Design review: a 90-residue minibinder against the beta subunit of an aromatic-ring-hydroxylating dioxygenase

The most distinctive residue at this site is a helical glutamate on the target, a lone negative charge at the edge of a largely nonpolar patch. The target is an aromatic-ring-hydroxylating dioxygenase subunit beta from Alphaproteobacteria. Every structure and every binding outcome in this review was computed by a prediction model, and none was measured.

Target sequence: MLSENYLDRLRLEEFFAEYVACLDEVRLEDWPEFFTEDGTYGLWARENSEAGLPAPMFLCRNKRQMKDRVTSYREANIYPDHWNRHLVSATRVTRSDRNEISAQSNYLVVQTRLDGETFIYQAGRCADRFARDEGRLLLRERRIIYDTLAVRTLFVLPV
Starting binder sequence: MRKEFKSFEELYEEILEILRENGLDTDEEKVRKQLERRVENPDYDANYILHVVDESGRSMLFIFEFVPDADGDGFVLLSVLDSDGYFVIV

Predicted structure:
Amino acid sequence: MLSENYLDRLRLEEFFAEYVACLDEVRLEDWPEFFTEDGTYGLWARENSEAGLPAPMFLCRNKRQMKDRVTSYREANIYPDHWNRHLVSATRVTRSDRNEISAQSNYLVVQTRLDGETFIYQAGRCADRFARDEGRLLLRERRIIYDTLAVRTLFVLPV
Amino acid sequence: MRKEFKSFEELYEEILEILRENGLDTDEEKVRKQLERRVENPDYDANYILHVVDESGRSMLFIFEFVPDADGDGFVLLSVLDSDGYFVIV
């Protein structure tokens, strides 16, 4: 019989497989639907996080703000010249109860440009809280702690 | 406001001035070290992101790039934003 922790790991793996496919296929209109209505999505620089400084670089405070971000991204669309590949790995369940799963993961975004060059675009870690909702998981909080100091493209898809 | 700088010191002093003008109480030495980390090995194809946060949780985002110059590396300050994403300097 599988432990509850092992089952939660499988649920997270299934969630992230669909989550990264959504982003890699640029299905941005579907991205907010991975979150609860009051879900949050934020980015913190590692150097500020390690210094105990609280401000995020960017924060969506609810699903409506995530939808607004998608609209803004689509309206700023100046012919994308690259492909992204999101990799999520080393997922650890840090807390689990009947209503919620908390987990930490590493992430990597590999980018391939029109000229064929492939390189590491971003790297960091995630601290996530998931609500259990009728047999599925929804993000209640996605906290991205990014290591990366420079990017070759400023228009960043969600992580 | 001047967007191009011929030296690290010119860029650093402008960043400090912008922080002061916008009321951030930052540790100048910490800001210098953050900037130094980015300029050590220039990548002319990249946009560098410097997010400065003060102890009260106020912050500003500086986006800059390197430009080649005859006498060494120059810099262009591309954007400055507050934590709500409003442009402070364009």
């Amino acid at each position: 019989m599988l432990s509850e922790n092992y089952l939660d790991r499988l649920r997270l793996e299934e969630f992230f497989a669909e989550y990264v496919a959504c982003l890699d296929e640029v299905r941005l209109e579907d991205w907010p639907e991975f979150f609860t209505e009051d879900g949050t999505y934020g980015l913190w620089a590692r150097e500020n996080s390690e210094a105990g400084l609280p401000a995020p670089m960017f924060l969506c405070r609810n699903k409506r703000q995530m939808k607004d971000r998608v609209t803004s991204y689509r309206e700023a669309n100046i012919y994308p010249d690259h492909w992204n590949r999101h990799l999520v790995s080393a997922t650890r369940v840090t807390r689990s109860d009947r209503n919620e799963i908390s987990a930490q993961s590493n992430y990597l975004v590999v980018q391939t440009r029109l000229d064929g060059e492939t390189f590491i675009y971003q790297a960091g870690r995630c601290a996530d809280r998931f609500a259990r909702d009728e047999g599925r998981l929804l993000l209640r909080e996605r906290r991205i702690i990014y290591d990366t100091l420079a990017v070759r493209t400023l228009f960043v898809l969600p992580v | 406001m001047r967007k191009e700088f011929k030296s690290f010191e010119e860029l650093y002093e402008e960043i400090l001035e912008i922080l002061r003008e916008n009321g951030l109480d930052t540790d100048e030495e910490k800001v210098r070290k953050q900037l130094e980390r980015r300029v050590e090995n220039p990548d002319y194809d990249a946009n560098y992101i410097l997010h400065v946060v003060d102890e009260s949780g106020r912050s500003m985002l500086f986006i800059f790039e390197f430009v080649p110059d005859a006498d060494g590396d120059g810099f262009v300050l591309l954007s400055v934003l507050d934590s709500d994403g409003y442009f402070v300097i364009v």

That glutamate is E47. Beside it on the target are N48, the strand residues M57 and F58, and a loop running from L149 to V156 that is mostly nonpolar but includes R152. In the starting model, the binder's helix 2 faced E47: Q34 hydrogen-bonded to it, while R37 and R38 formed salt bridges with it and packed against L149. Binder D43 paired with target R152. Binder strand 2 and the loop before it ran along the target's 149–154 loop, with backbone hydrogen bonds from N47 to V151 and from I49 to L149. Farther along, H51 and V53 covered N48 and its nonpolar neighbors.

The first variant, Q34Y/R37A, changed two helix 2 residues that both touched target E47, Q34 through a hydrogen bond and R37 through a salt bridge. Predicted outcome: a large loss of affinity, so the starting design stayed the best. The model no longer placed the interface with confidence, so no new contacts can be read. The variant took away a positive charge facing E47, which may have contributed, but the two mutations were not separated.

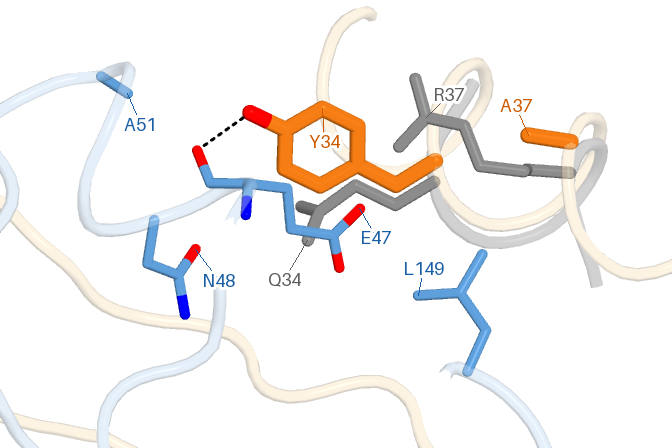
Close-up of Q34Y/R37A, with the old side chains in gray, the new ones in orange and target residues E47, N48, A51 and L149 in blue. Each close-up shows one of several predicted models, with close polar atoms joined by dashes; the discussion ignores those that don't recur across predictions.

The next variant, Y48L, replaced a strand 2 tyrosine that packed against target A150. By prediction, Y48L was a large loss for binding, and it was not kept. Again the interface had no reliable placement. Leucine is nonpolar but lacks the aromatic ring and the hydroxyl, and one or both probably mattered here.

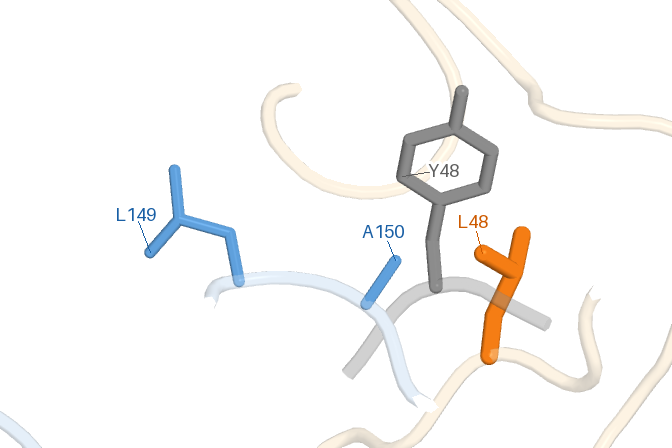
Close-up of Y48L near target residues L149 and A150, with the old side chain in gray and the new one in orange.

N47Y changed the loop residue just before strand 2. N47 made a backbone-to-backbone hydrogen bond with target V151 and packed against L154. Honestly, the N47Y variant looked like an improvement in the predictions, and it became the best design so far. Y47 kept the backbone bond and the L154 contact and added packing against R152. A broad aromatic ring can cover both a nonpolar side chain and an arginine, which probably explains the gain.

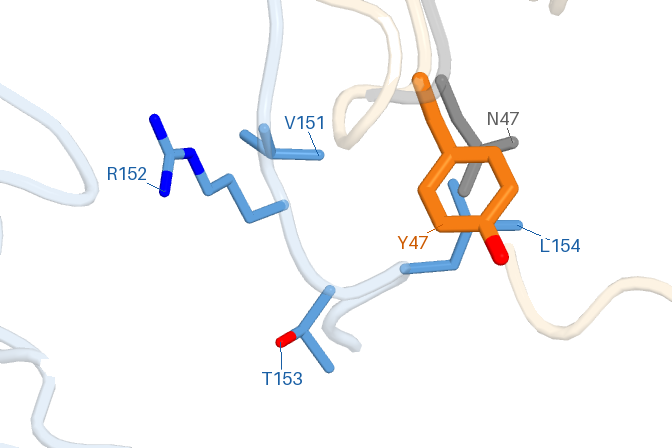
Close-up of N47Y with target residues V151, R152, T153 and L154.

Y48F/I49Q/I89V built on that design. Y48 packed against target A150, I49 hydrogen-bonded through its backbone to L149 and packed against V151, and I89, in a loop, packed against L154. Predicted outcome: a large loss of affinity, and the best design so far was unchanged. F48 still covered A150 and Q49 kept its backbone bond, but Q49 lost V151 and V89 lost L154. H51 gained a side-chain hydrogen bond to N48. The lost nonpolar contacts are a plausible cause, though three mutations share the result.

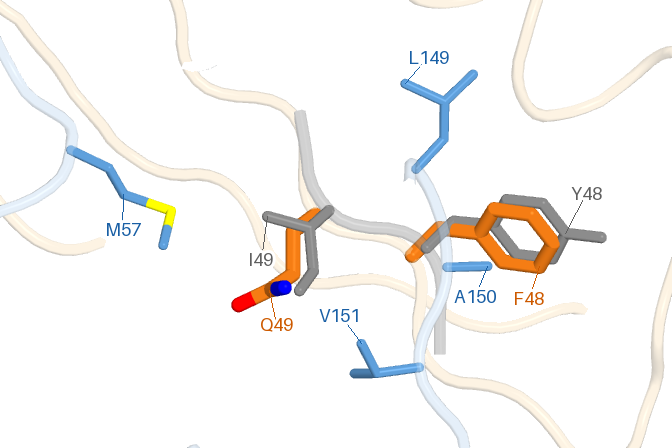
Close-up of Y48F and I49Q with target residues M57, L149, A150 and V151.

I49L/H51N/Y86E was tried next. I49 had the contacts just described, H51 on strand 2 made a backbone hydrogen bond to target N48 and packed against M57, and Y86, in a loop, had no steady contact. The variant was predicted to be binding-neutral, and it was not carried forward. L49 reproduced the contacts of I49. N51 kept those of H51 and added a side-chain hydrogen bond to N48, while S59 gained one to the backbone of P56. Similar contacts fit a similar prediction.

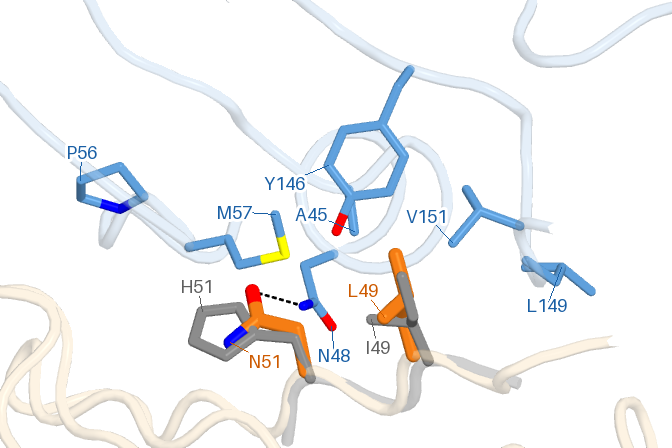
Close-up of I49L and H51N with target residues A45, N48, P56, M57, Y146, L149 and V151.

R37E reversed the charge of a helix 2 residue that formed a salt bridge with target E47 and packed against L149. Honestly, the R37E variant looked like a big step backward by prediction, and the best design so far stood. The modelled interface was not trustworthy enough to describe. Two negative charges facing each other should repel, which is the likely reason.

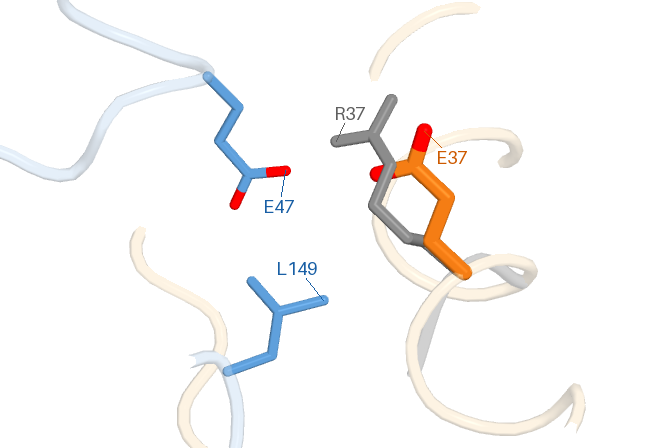
Close-up of R37E with target residues E47 and L149.

H51Y/I63Q/F87S touched three places. H51 had its backbone bond to target N48 and its packing against M57, I63 on strand 3 only grazed L154, and F87, in a loop, packed against M57 and F58. Predicted outcome: a large loss of affinity, with nothing kept. No dependable pose emerged. Two nonpolar side chains had become polar near nonpolar target residues, a possible cause, but the histidine change cannot be ruled out.

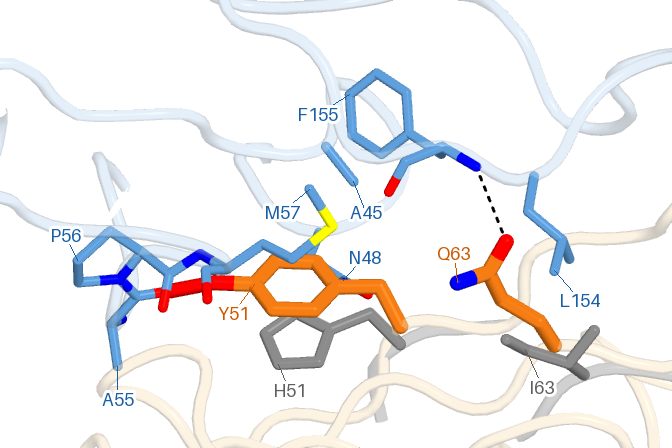
Close-up of H51Y and I63Q with target residues A45, N48, A55, P56, M57, L154 and F155.

R38K/A46I paired a helix 2 mutation with a loop mutation. R38 formed a salt bridge with target E47 and packed against L149, while A46 lightly touched A150, V151 and R152. The variant was predicted to be a large loss for binding, and it was dropped. The model could not settle on an interface. Lysine keeps the positive charge, so charge alone does not explain the result, and the mutations were not tested apart.

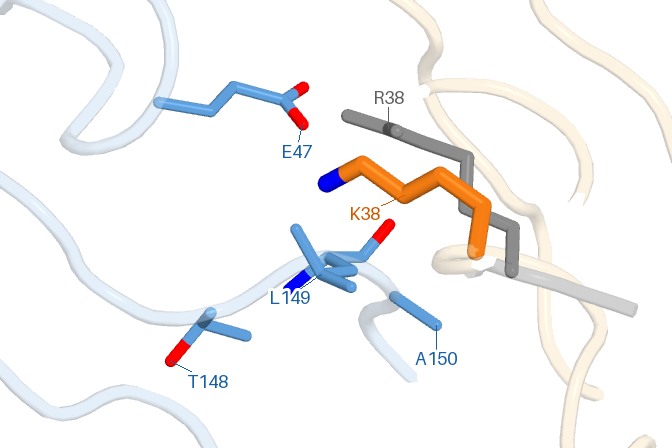
Close-up of R38K, with the variant laid onto the earlier design's pose, and target residues E47, T148, L149 and A150.

A46W then tested the loop position alone, where A46 had only light contact with target A150, V151 and R152. Honestly, the A46W variant looked like a big step backward in the predictions, and the best design so far remained. W46 packed firmly against all three residues, and H51 gained a hydrogen bond to N48 and packing against P56. However, R37 lost L149 and D43 lost its salt bridge with R152. The bulky ring probably displaced better-placed neighbors.

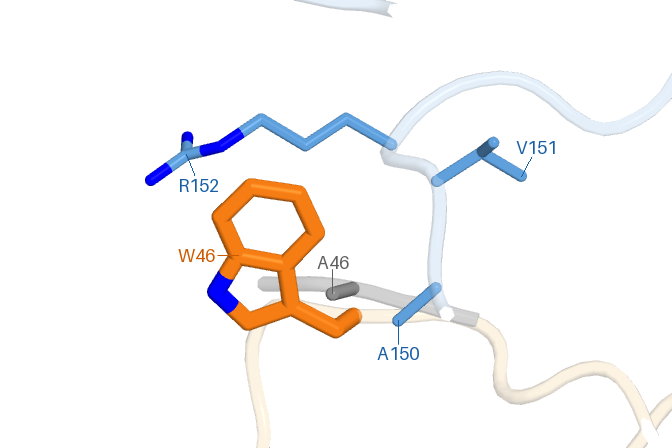
Close-up of A46W with target residues A150, V151 and R152.

D45Y/H51L/I63M followed. D45, in the loop before strand 2, packed against target R152, H51 touched N48 and M57 as before, and I63 grazed L154. Predicted outcome: a large loss of affinity, so no mutation was retained. Y45 touched R152 only lightly, L51 kept the backbone bond and the M57 contact, and M63 packed more fully against L154. Q34 also gained a hydrogen bond to N48, and I49 packed against L149. These contacts do not explain so large a drop.

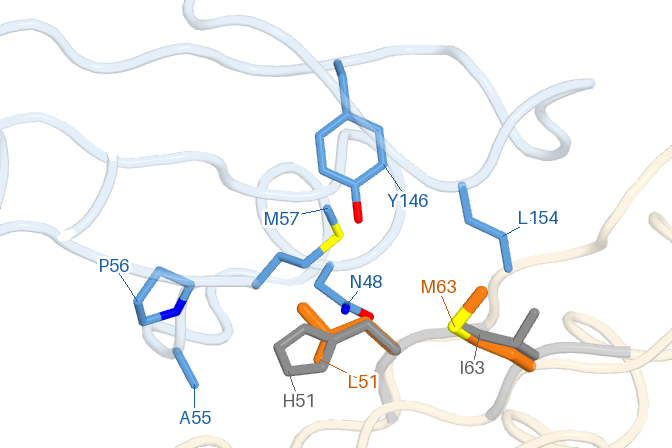
Close-up of H51L and I63M with target residues N48, A55, P56, M57, Y146 and L154.

A46M/L50H/I63V returned to the loop alanine and its light contacts with target A150, V151 and R152. L50 on strand 2 grazed E47, and I63 grazed L154. The variant was predicted to be a loss for binding, though not a large one, and it was set aside. M46 and V63 both packed more closely, while H50 touched nothing steadily. Q34 swapped its hydrogen bond from E47 to N48, R37 lost L149, and D43 lost R152. The last two losses also appeared with A46W, which hints that bulk at 46 disturbs its surroundings.

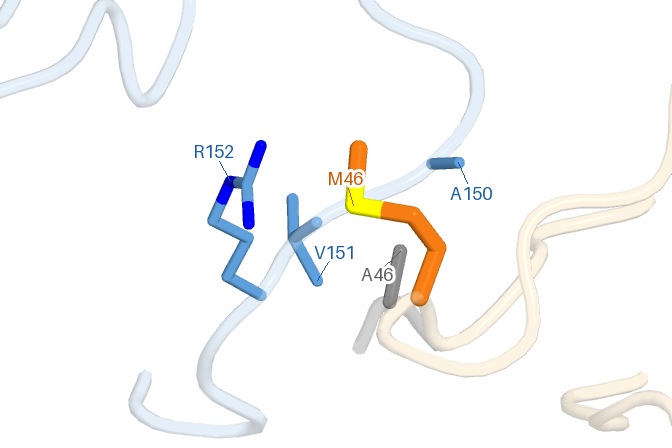
Close-up of A46M with target residues A150, V151 and R152.

I49L/V53A changed two strand 2 residues. I49 had its backbone bond to target L149 and its packing against V151, and V53 packed against N48, L53 and A55. Honestly, the I49L/V53A variant looked like an improvement by prediction, and both mutations were carried forward with N47Y. L49 kept the earlier contacts. A53 touched only the target's L53, but H51 gained a side-chain hydrogen bond to N48 and E55 packed against L53. The smaller residue at 53 may have given its neighbors room, though the pair was not separated.

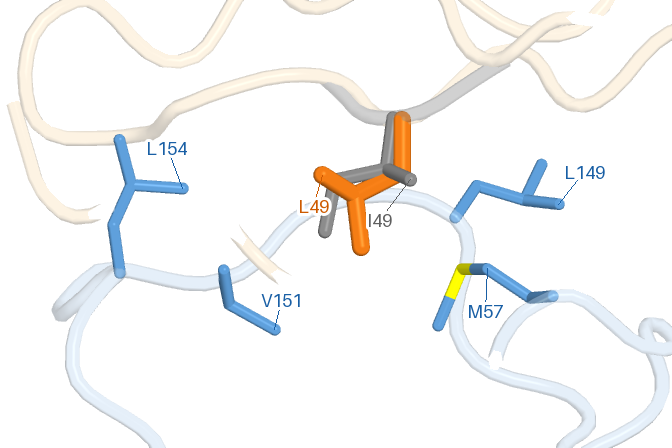
Close-up of I49L with target residues M57, L149, V151 and L154.

Q34R/H51N/M60L started from that design. Q34 hydrogen-bonded to target E47 and packed against it, H51 hydrogen-bonded to N48 through both backbone and side chain and packed against M57, and M60 on strand 3 had no steady contact. Predicted outcome: a gain of affinity, and all three mutations joined the best design so far. R34 formed a salt bridge with E47, while R37 lost its contacts with E47 and L149. N51 matched the contacts of H51, and L60 still touched nothing. Y47 added V151, L49 added L149, and S59 hydrogen-bonded to the backbone of P56, while E55 lost L53. The new charge pair is a likely contributor, not a proven one.

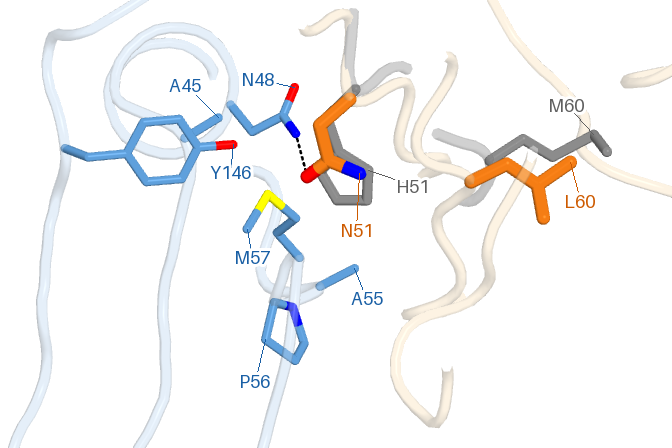
Close-up of H51N and M60L with target residues A45, N48, A55, P56, M57 and Y146.

I63T/D84E came next. I63 now packed properly against target L154, and D84, in a loop, formed a salt bridge with R61. The variant was predicted to be binding-neutral, and the best design so far was kept. T63 only brushed L154, and E84 lost the salt bridge and lightly touched F58. Both contacts appear to be worth little in this model.

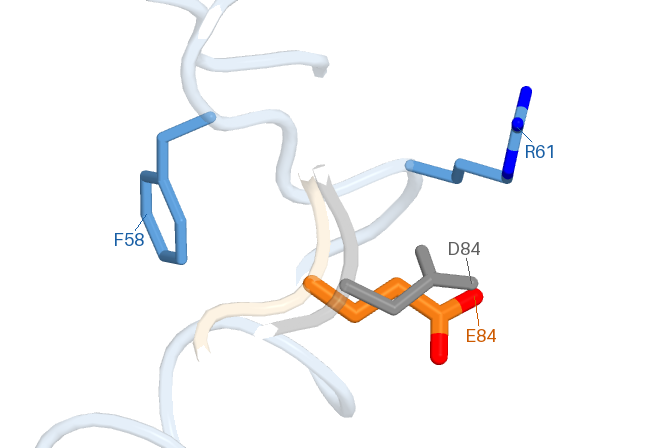
Close-up of D84E with target residues F58 and R61.

D84E was then tried alone, again replacing the residue paired with target R61. Honestly, the D84E variant looked like a wash in the predictions, and it was not adopted. E84 touched F58 and R61 only lightly, while D45 gained a salt bridge with target R113 and E55 regained L53. Those gains may have offset the lost pair.

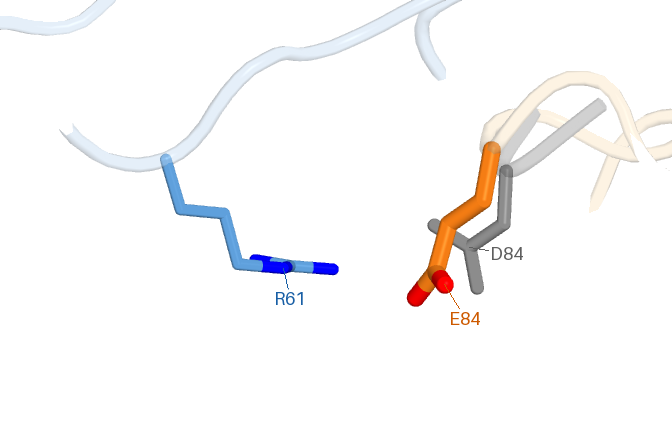
Close-up of D84E with target residue R61.

A53L/D82F put a larger side chain on strand 2, where A53 packed against target L53, and an aromatic one in a loop, where D82 grazed M57. Predicted outcome: a large loss of affinity, so neither mutation was kept. Binder L53 reached N48, P54 and A55, and F82 still barely met M57. S83 lost its packing against P56 and its backbone bond to L59, and D84 lost R61. Added bulk may have pushed this region away, though either mutation could be responsible.

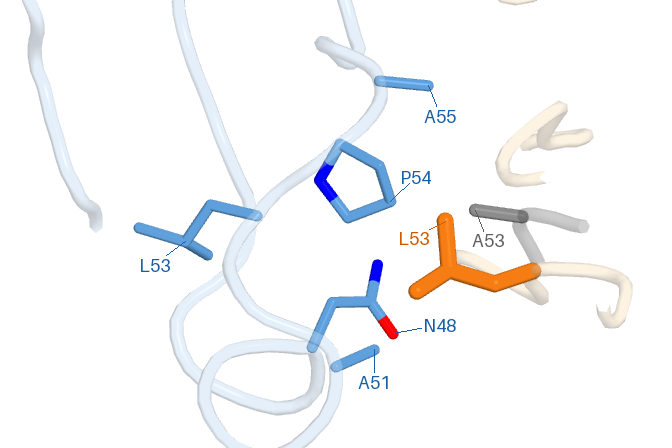
Close-up of A53L with target residues N48, A51, L53, P54 and A55.

The overall best was therefore the design carrying Q34R, N47Y, I49L, H51N, V53A and M60L, predicted to bind far better than the start.

Final binder sequence: MRKEFKSFEELYEEILEILRENGLDTDEEKVRKRLERRVENPDYDAYYLLNVADESGRSLLFIFEFVPDADGDGFVLLSVLDSDGYFVIV

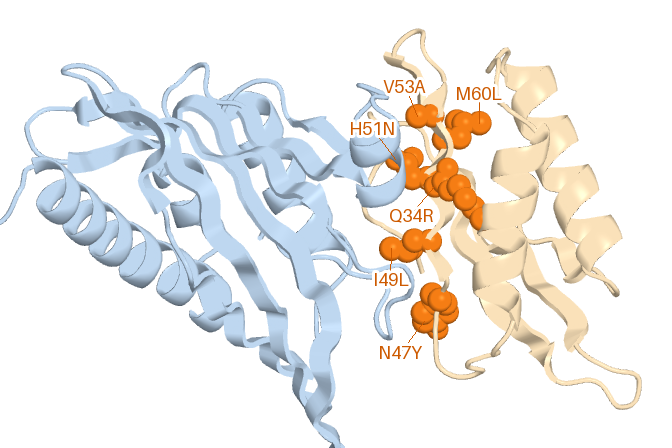
The whole final complex, with the target in pale blue, the binder in pale orange and the side chains that differ from the start as orange spheres.

For this target, the predictions favor positive charge on helix 2 facing E47. In the final model R34 and R38 supply it, and position 37 should not be made acidic. The clearest single gain was a tyrosine at 47, spread over V151, R152 and L154. Position 48 favors keeping tyrosine: leucine alone failed badly, and phenylalanine appeared only in a losing combination. Position 49 suits leucine or isoleucine against L149 and V151, while glutamine there is doubtful. At 51, asparagine serves N48 and M57 well, whereas tyrosine and leucine appeared only in losing combinations. Alanine is the best-supported choice at 53, with larger leucine suspect but not isolated. Position 46 should stay small: tryptophan alone was strongly unfavorable, and isoleucine and methionine both came in losing groups. L61 and F87 provide nonpolar contact and are reasonable to keep, though neither was tested alone. Positions 63 and 84 look more forgiving, since threonine and glutamate there cost little. Above all, more contact at one position did not guarantee a better prediction when neighboring contacts were lost.